# A minibinder against a pyridoxamine 5'-phosphate oxidase domain

A phenylalanine on one of the target's strands gave this site its landmark: an aromatic ring lying against both the binder's N-terminal loop and its third helix. The target was a pyridoxamine 5'-phosphate oxidase N-terminal domain-containing protein from the Terrabacteria group, and the binder was a 70-residue minibinder. All structures and binding effects described here were computed, not measured.

Target sequence: MTLTTAEVWDAIANDGMFGVLAFVNRRGEARSVGVIYVTHDRSLLISTARDTWKVRHTAANPNVSMTITFPKRVPFLPFIRIPAATITFSGTAEILDVPDAPFEATRKLLRGLDFEGEPIDDHVIIRVTPRGDFVTYGIGMPITQMRSPEKARDRVPSGTTVNEPTTA

Starting binder: NDEEKEEVGSEALKYLKLQRRRFKKKHPGNKKLLKKLSDIIKYFEKYKVDDVAEAAEAVLFVKDAQKKYD

A model of the two together, with the target as the first chain:
């Protein structure tokens, strides 16, 4: 089964909300942490505290990777282990102050984090723009087919080309 | 260790607690939802969940609840 770029973005936007962000620290060592994201304009936006290592290291080195995990469960058989579906990609991180982030995405992200009651003034946004291809496993597949790796894997362009519209 | 110990589940736990507060304000009569959220939060606090799949499931439970009740 061959996924389209739009189908993969739909899965990221609609079926996921949690992923692992991987980055490199100042000593060249790989680190990874769990993050909560929303999507906007084919980028992933992560709201997190300014004073965290993920912010410091991605500000210093914007080359990151992410894996989005989509757990699957079999109703009435909760102890059966089933491989989670995943989407993995490399990307470029940018650090934005909350007022400078896209308004629609900030509203969606803040609603999910309950900012309506108490502002989170010490947060920043990490914007991750995928680069190259998504590598997928198990997206859009029935649970019964998840154990067939040759059928479960796909590679799909992210469609986040740096071909920005020419304005001249 | 010159880096803070950021855990896979720490952002998920923070999110779950914020969303429980939000659901209590918006849906105070939905006691089953509030109890389920409290039980999930207690589980994460007691066992310090570091499993990516469990963190993702908990976050997605909240997303599904937002879609269903909001």
């Amino acid at each position: 089964m061959t996924l389209t770029t739009a189908e993969v973005w739909d899965a990221i936007a609609n079926d996921g909300m949690f992923g692992v962000l991987a980055f490199v620290n100042r000593r060249g060592e790989a680190r990874s942490v769990g993050v909560i994201y929303v999507t906007h304009d084919r980028s992933l936006l992560i709201s997190t505290a300014r004073d965290t290592w993920k912010v410091r290291h991605t500000a210093a080195n914007p080359n990151v990777s992410m894996t989005i995990t989509f757990p699957k469960r079999v109703p009435f058989l909760p102890f059966i282990r089933i491989p989670a579906a995943t989407i993995t990609f490399s990307g470029t991180a940018e650090i934005l102050d909350v007022p400078d982030a896209p308004f629609e995405a900030t509203r969606k992200l803040l609603r999910g984090l309950d900012f309506e009651g108490e502002p989170i003034d010490d947060h920043v946004i990490i914007r991750v723009t995928p680069r190259g291809d998504f590598v997928t496993y198990g997206i859009g597949m029935p649970i019964t087919q998840m154990r067939s790796p040759e059928k479960a894997r796909d590679r799909v362009p992210s469609g986040t080309t740096v071909n920005e519209p020419t304005t001249a | 260790n010159d880096e803070e110990k950021e855990e896979v589940g720490s952002e998920a736990l923070k999110y779950l607690k914020l969303q429980r507060r939000r659901f209590k304000k918006k849906h105070p009569g939905n006691k089953k939802l509030l109890k389920k959220l409290s039980d999930i939060i207690k589980y994460f606090e007691k066992y310090k969940v570091d499993d990516v799949a469990e963190a993702a499931e908990a976050v997605l439970f909240v997303k599904d609840a937002q879609k269903k009740y909001d």

Each trial made several substitutions in the parent, the best design up to that point, and was compared with it. Substitutions always refer to the binder.

## Helices 1 and 3 and the loop before them

Trial 1 combined Q19P with E57M and was predicted to weaken binding greatly. Binder Q19 had hydrogen-bonded to the backbone of target R111 and G112, while binder E57 formed a salt bridge with target R73. Proline can disrupt a helix and methionine carries no charge, so either could have contributed. The variant had no reliable placement on the target.

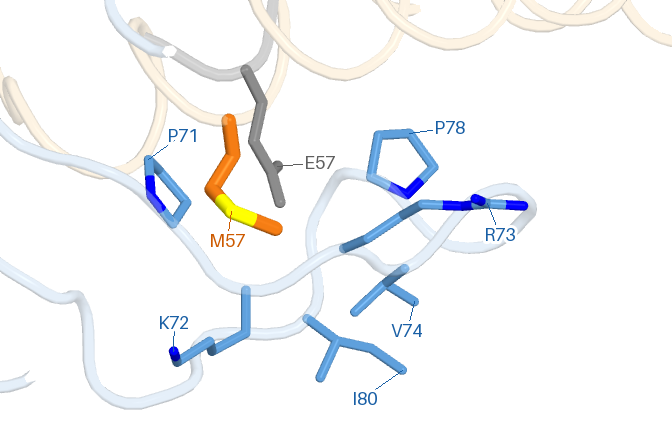
E57M near target P71 and R73, with the old side chain gray, the new one orange and target residues blue. These views use one predicted model apiece and draw its polar contacts as dashes; the text counts only contacts that most of the models share.

Trial 2 made Y15I, R22W and V59W, and predicted binding was much weaker. Binder Y15 and V59 had both rested against target M17 and I36, while binder R22 sat near the like charge of target R111. Shrinking one side chain and enlarging its neighbor may have spoiled their shared fit, but the modelled complex was too uncertain to show this.

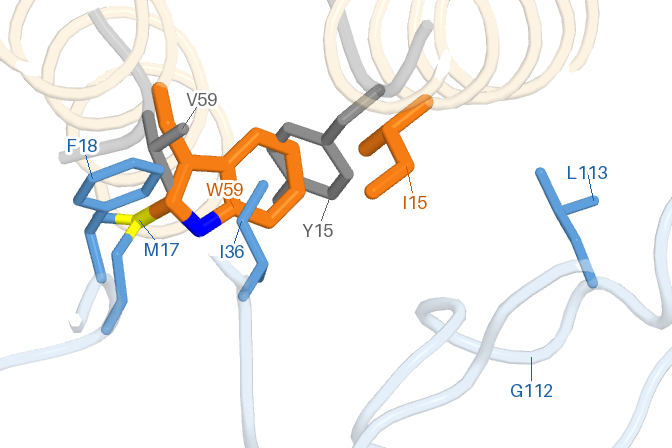
V59W and Y15I beside target M17, F18 and I36.

With E3M, V59I and L60F in trial 3, predicted affinity decreased sharply. Binder E3 had hydrogen-bonded to target N25 and H57, a role that suits methionine poorly. The other substitutions added bulk where helix 3 met target G16, M17, F18 and P71. No dependable bound arrangement emerged to separate these explanations.

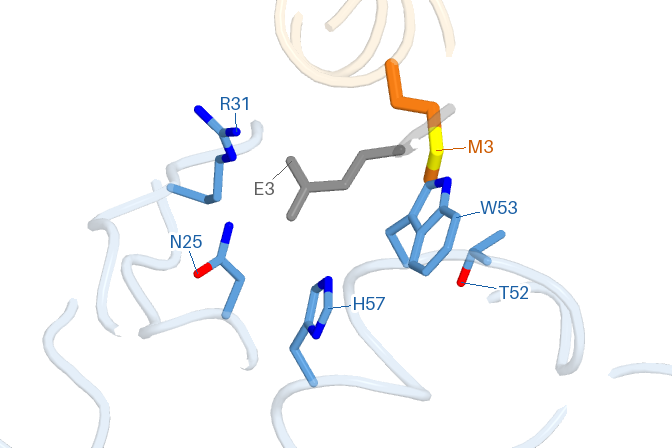
E3M near target N25, W53 and H57, with the variant laid onto the parent's pose.

Trial 4, E11Q with L60A, was expected to hurt binding badly. Glutamine removed the charge that binder E11 had paired with target K54, and alanine shortened the side chain that reached target G16 and P71. Both losses were plausible causes, although the new contacts could not be assigned.

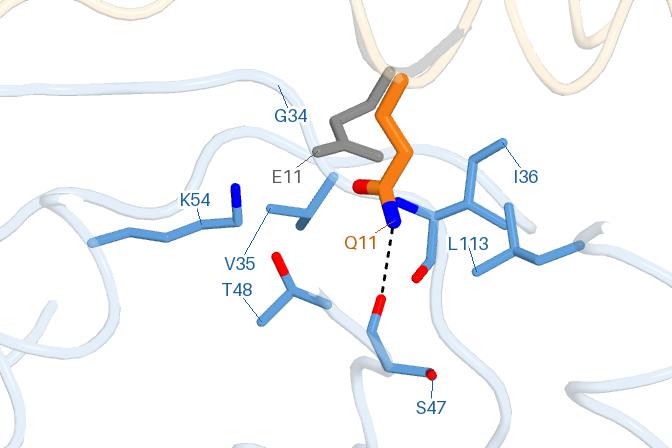
E11Q among target G34, T48 and K54.

D2S and A12L made the design in trial 5 far less likely to bind, by the model. Binder D2 had only grazed target W53, and binder A12 had just reached target F18 and I36. Leucine may have lacked room, but these faint contacts explained little, and the variant's position was unresolved.

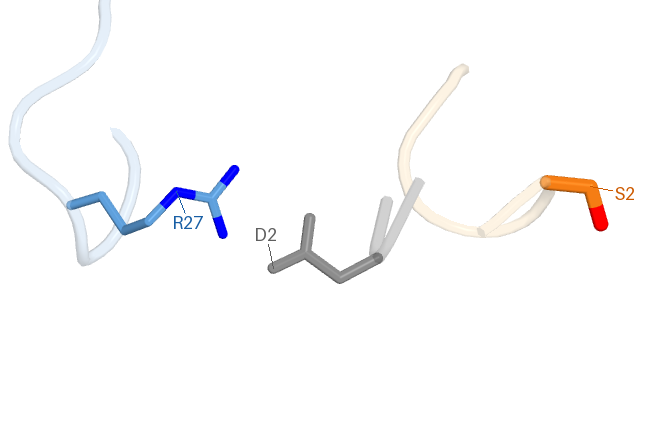
D2S and target R27, with the variant laid onto the parent's pose.

Trial 6 introduced D2V, V8W and Q19H, and predicted affinity fell steeply. Binder V8 had leaned on the landmark ring, target F18, where tryptophan may have been too large. The glutamine that bonded to the backbone of target R111 and G112 was replaced too, and without a trustworthy complex the cause stayed open.

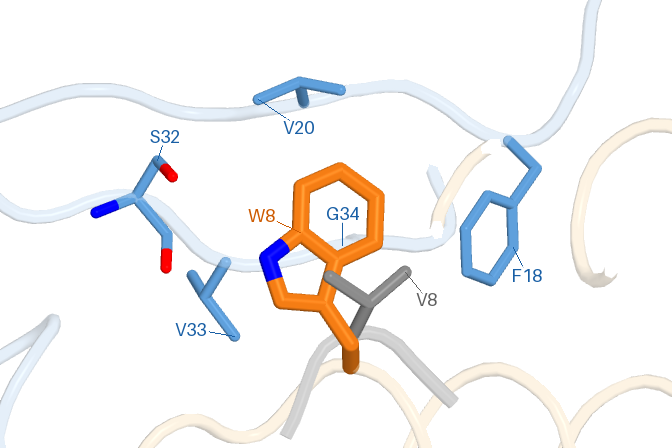
V8W beside target F18, V20 and V33.

## Helix 1 and the target loop around G112

Trial 7 paired K14L with Q19W and left predicted binding about the same. Binder position 14 had no steady target contact before or after. Binder W19 gave up the glutamine's backbone hydrogen bonds and only brushed target G112, while binder K25 gained a salt bridge with target E116. Those hydrogen bonds therefore seemed replaceable. The parent was kept.

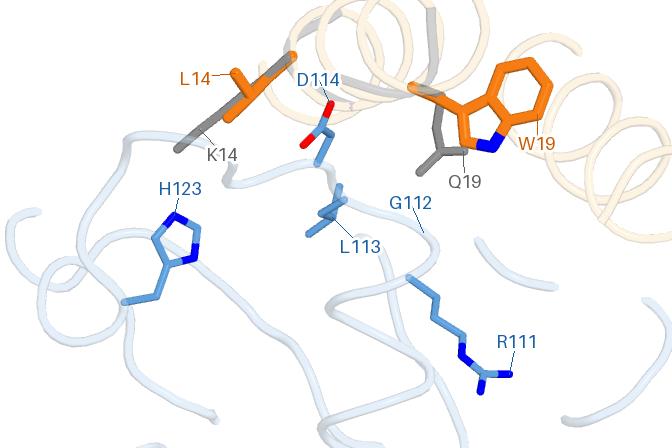
Q19W and K14L with target R111, G112 and L113.

In trial 8, E7T, Y15G and K26D were predicted to weaken binding. Binder Y15 had spanned target M17, I36, G112 and L113, whereas glycine scarcely reached target I36. Binder positions 7 and 26 made only light contacts in either form. The binder shifted, and its V8 left target F18. Losing the ring, and putting flexible glycine in a helix, was the likeliest explanation.

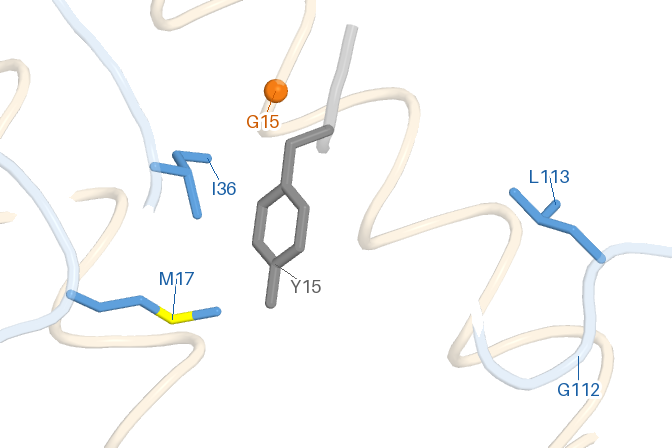
Y15G facing target M17, I36, G112 and L113.

Trial 9 brought together D2P, Q19F and A55P, with much weaker predicted binding. Binder A55 had sat against target F18, and proline there may have distorted helix 3. The variant could not be placed reliably, but trial 7 suggested that a ring at binder position 19 need not be harmful.

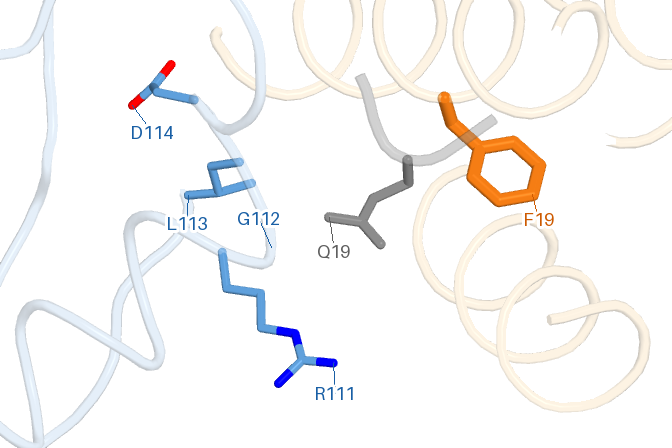
Q19F beside target R111, G112 and L113.

Trial 10 combined Y15F with R22Y and was predicted to strengthen binding greatly. Binder F15 stayed against target M17 and I36, nonpolar partners that suit a ring without a hydroxyl. Binder R22 had faced the positive charge of target R111, whereas Y22 lay against that arginine and target F115. Trading repulsion for aromatic packing probably helped, though neither substitution was tested alone. This variant became the parent.

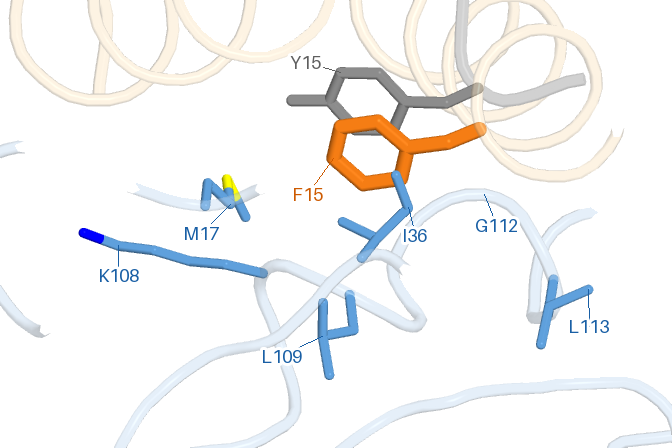
Y15F among target M17, I36 and L109.

## The surface around target M17 and F18, and its edges

F15K and A56Y, in trial 11, were expected to hurt binding severely. Lysine put a charge where binder F15 had met nonpolar target M17 and I36. Tyrosine needed much more room than binder A56 had occupied against target F18 and P71. Either mismatch could explain why no credible complex was found.

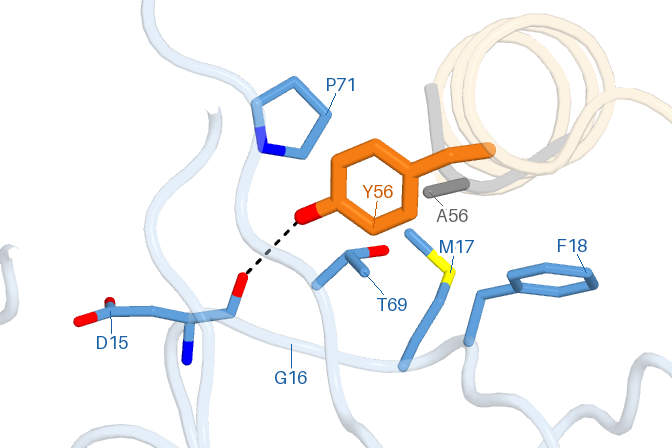
A56Y beside target F18, T69 and P71.

Trial 12 made V8Q, E57Q and D70Q, and predicted affinity was essentially unchanged. Binder position 8 lost contact with target F18, position 57 kept target P71 but lost R73, and position 70 lost its salt bridge to target R111. New contacts from binder Q19 and Q66 to that arginine may have compensated. None of the substitutions was carried forward.

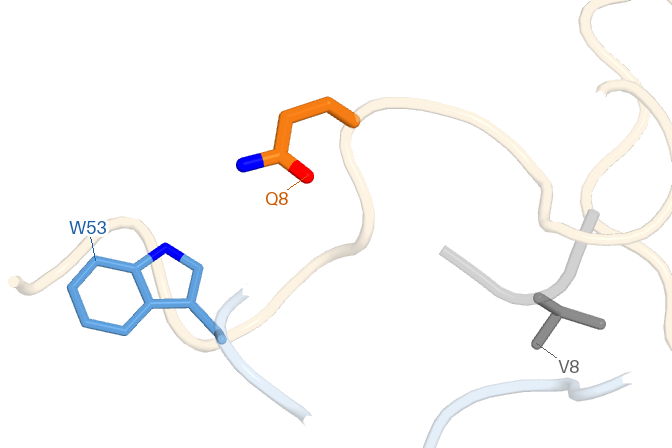
V8Q and target W53, with the parent laid onto the new pose.

After E4Q and Y22Q in trial 13, predicted binding was far weaker. In this parent, binder E4 had formed salt bridges with target R27 and R31, while Q4 hydrogen-bonded to target S32 instead. Binder Q22 only skimmed target G112, giving up the ring's packing against target R111 and F115, and binder K25 also left that phenylalanine. The result fitted a role for the ring without isolating it.

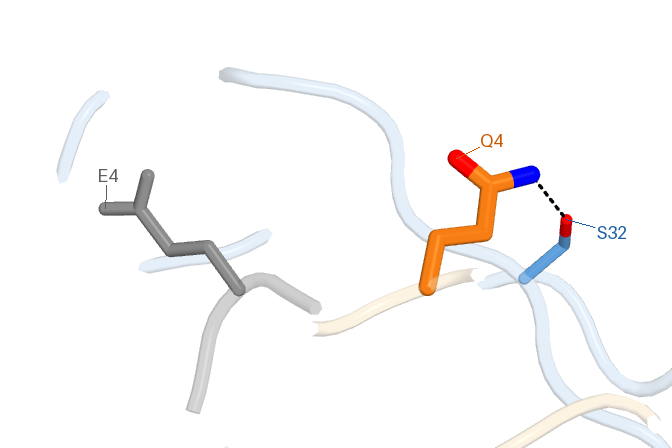
E4Q and target S32, with the parent laid onto the new pose.

Trial 14 paired E3R with F15Q, and predicted affinity decreased greatly. Binder R3 lost the contact that glutamate had made with target W53. Binder Q15 still touched target I36 but no longer target M17, suggesting that a polar amide was a poor replacement for a ring on this hydrophobic surface.

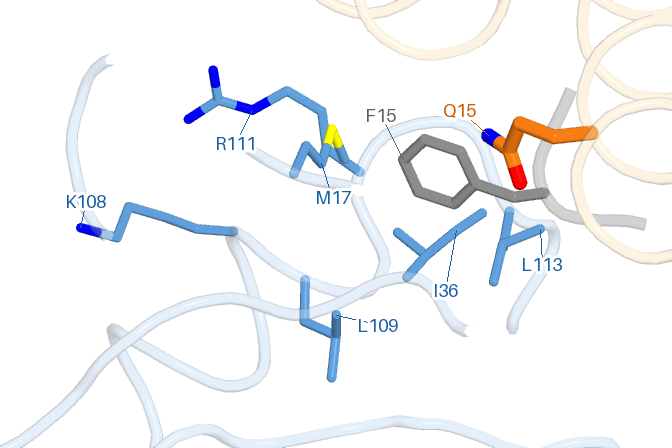
F15Q facing target M17, I36 and L109.

With E6Q, Y22F and L60H, the design in trial 15 was about as likely to bind as the parent, by the model. Binder F22 retained the packing against target R111 and F115, so the tyrosine hydroxyl appeared dispensable. Binder H60 covered target G16 and P71 as leucine had. Binder position 6 went from a glancing contact with target S32 to a hydrogen bond with its backbone. The parent stayed.

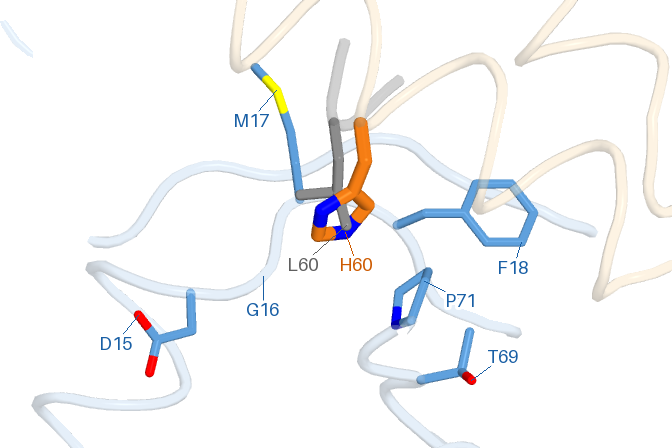
L60H beside target G16 and P71.

Trial 16, V8T with Q19S, was predicted to weaken binding. Binder T8 left target F18 and hydrogen-bonded to the backbone of target G34. The shorter binder S19 bonded to the backbone of target G112 instead of R111. The binder shifted, and its L18 lost contact with target G112. The new hydrogen bonds apparently did not make up for the altered fit.

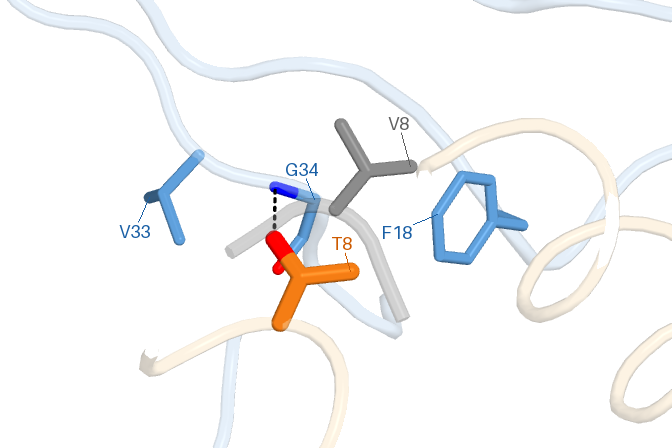
V8T near target F18, V33 and G34.

## The two ends of the interface

K25W and K26I made no appreciable difference to predicted binding in trial 17. Binder K25 had rested on target F115, with binder K26 just within reach of it, and neither replacement kept a steady contact. This stretch of helix 1 seemed to contribute little, and the parent was retained.

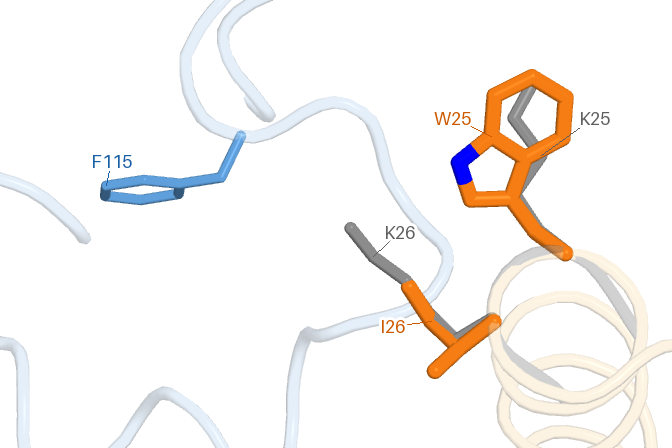
K25W and K26I with target F115.

Trial 18 introduced E4D, E7G and V8I, and predicted affinity increased. Binder I8 kept valine's contact with target F18 and extended it to target V20 and V33. Binder G7 formed a backbone-to-backbone hydrogen bond with target G34, perhaps because glycine let the loop approach more closely, and binder E6 engaged target T52, W53 and K54. Binder D4 lost the salt bridges to target R27 and R31. The closer fit may have outweighed that loss, and all three substitutions passed into the new parent.

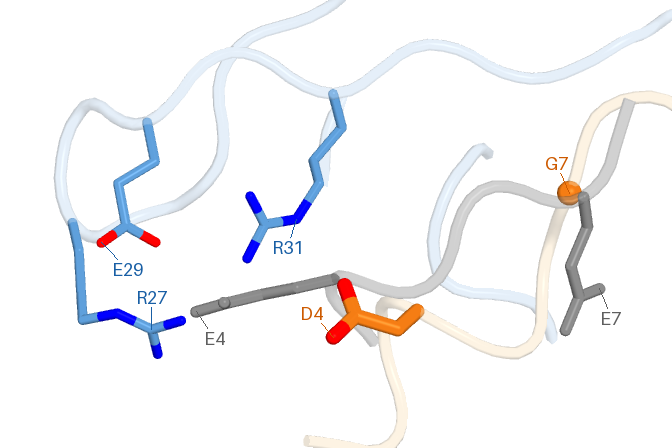
E4D and E7G with target R27, E29 and R31.

Trial 19 made E6R, K25Q and D64F, which together were expected to hurt binding. Binder E6 had formed a salt bridge with target K54 and hydrogen bonds to the backbone of target W53 and K54. Arginine, with the opposite charge, held no steady contact. Binder F64 lost the aspartate's salt bridge to target R73, while binder Q25 still lay against target F115. Removing the two acids was the probable cause, and the parent stood.

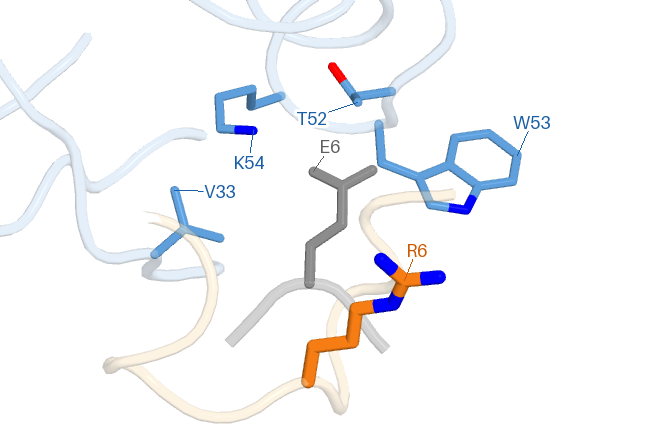
E6R near target T52, W53 and K54.

## The whole interface

The best design came from trial 18 and carried E4D, E7G, V8I, Y15F and R22Y. Its predicted binding was far stronger than that of the starting binder, and its interface was modelled with confidence.

Final binder: NDEDKEGIGSEALKFLKLQRRYFKKKHPGNKKLLKKLSDIIKYFEKYKVDDVAEAAEAVLFVKDAQKKYD

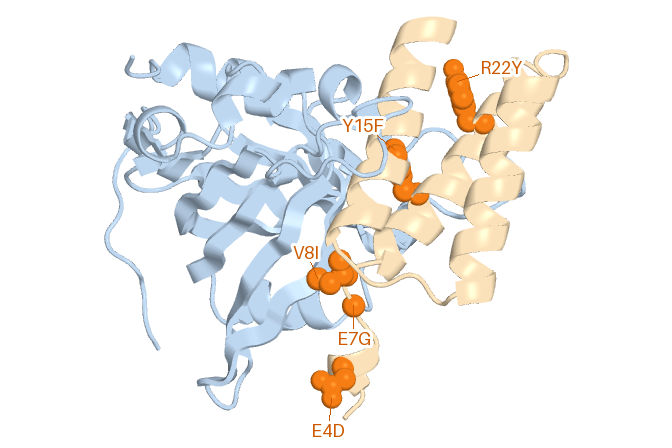
The final complex, with the target pale blue, the binder pale orange and side chains that differ from the start as orange spheres.

Because substitutions always came in groups, the preferences of single positions remained inferences. On binder helix 1, the predictions favored two aromatic rings: phenylalanine at position 15 against target M17, I36 and L109, and tyrosine or phenylalanine at position 22 against target R111 and F115. In the binder's N-terminal loop, they favored glycine at 7 beside target G34 together with isoleucine at 8 across target F18, V20 and V33. The best design also kept compact binder A55, A56 and V59 around target F18, with acidic binder E6 and E11 facing target K54 and binder D64 facing target R73.

The predictions disfavored combinations that removed the ring at binder position 15 or 22, crowded position 56 or 59, placed proline within a contacting helix, or took away an acid paired with target K54. Overall, they favored closely fitted nonpolar packing in the center, with backbone hydrogen bonds and complementary charges around it.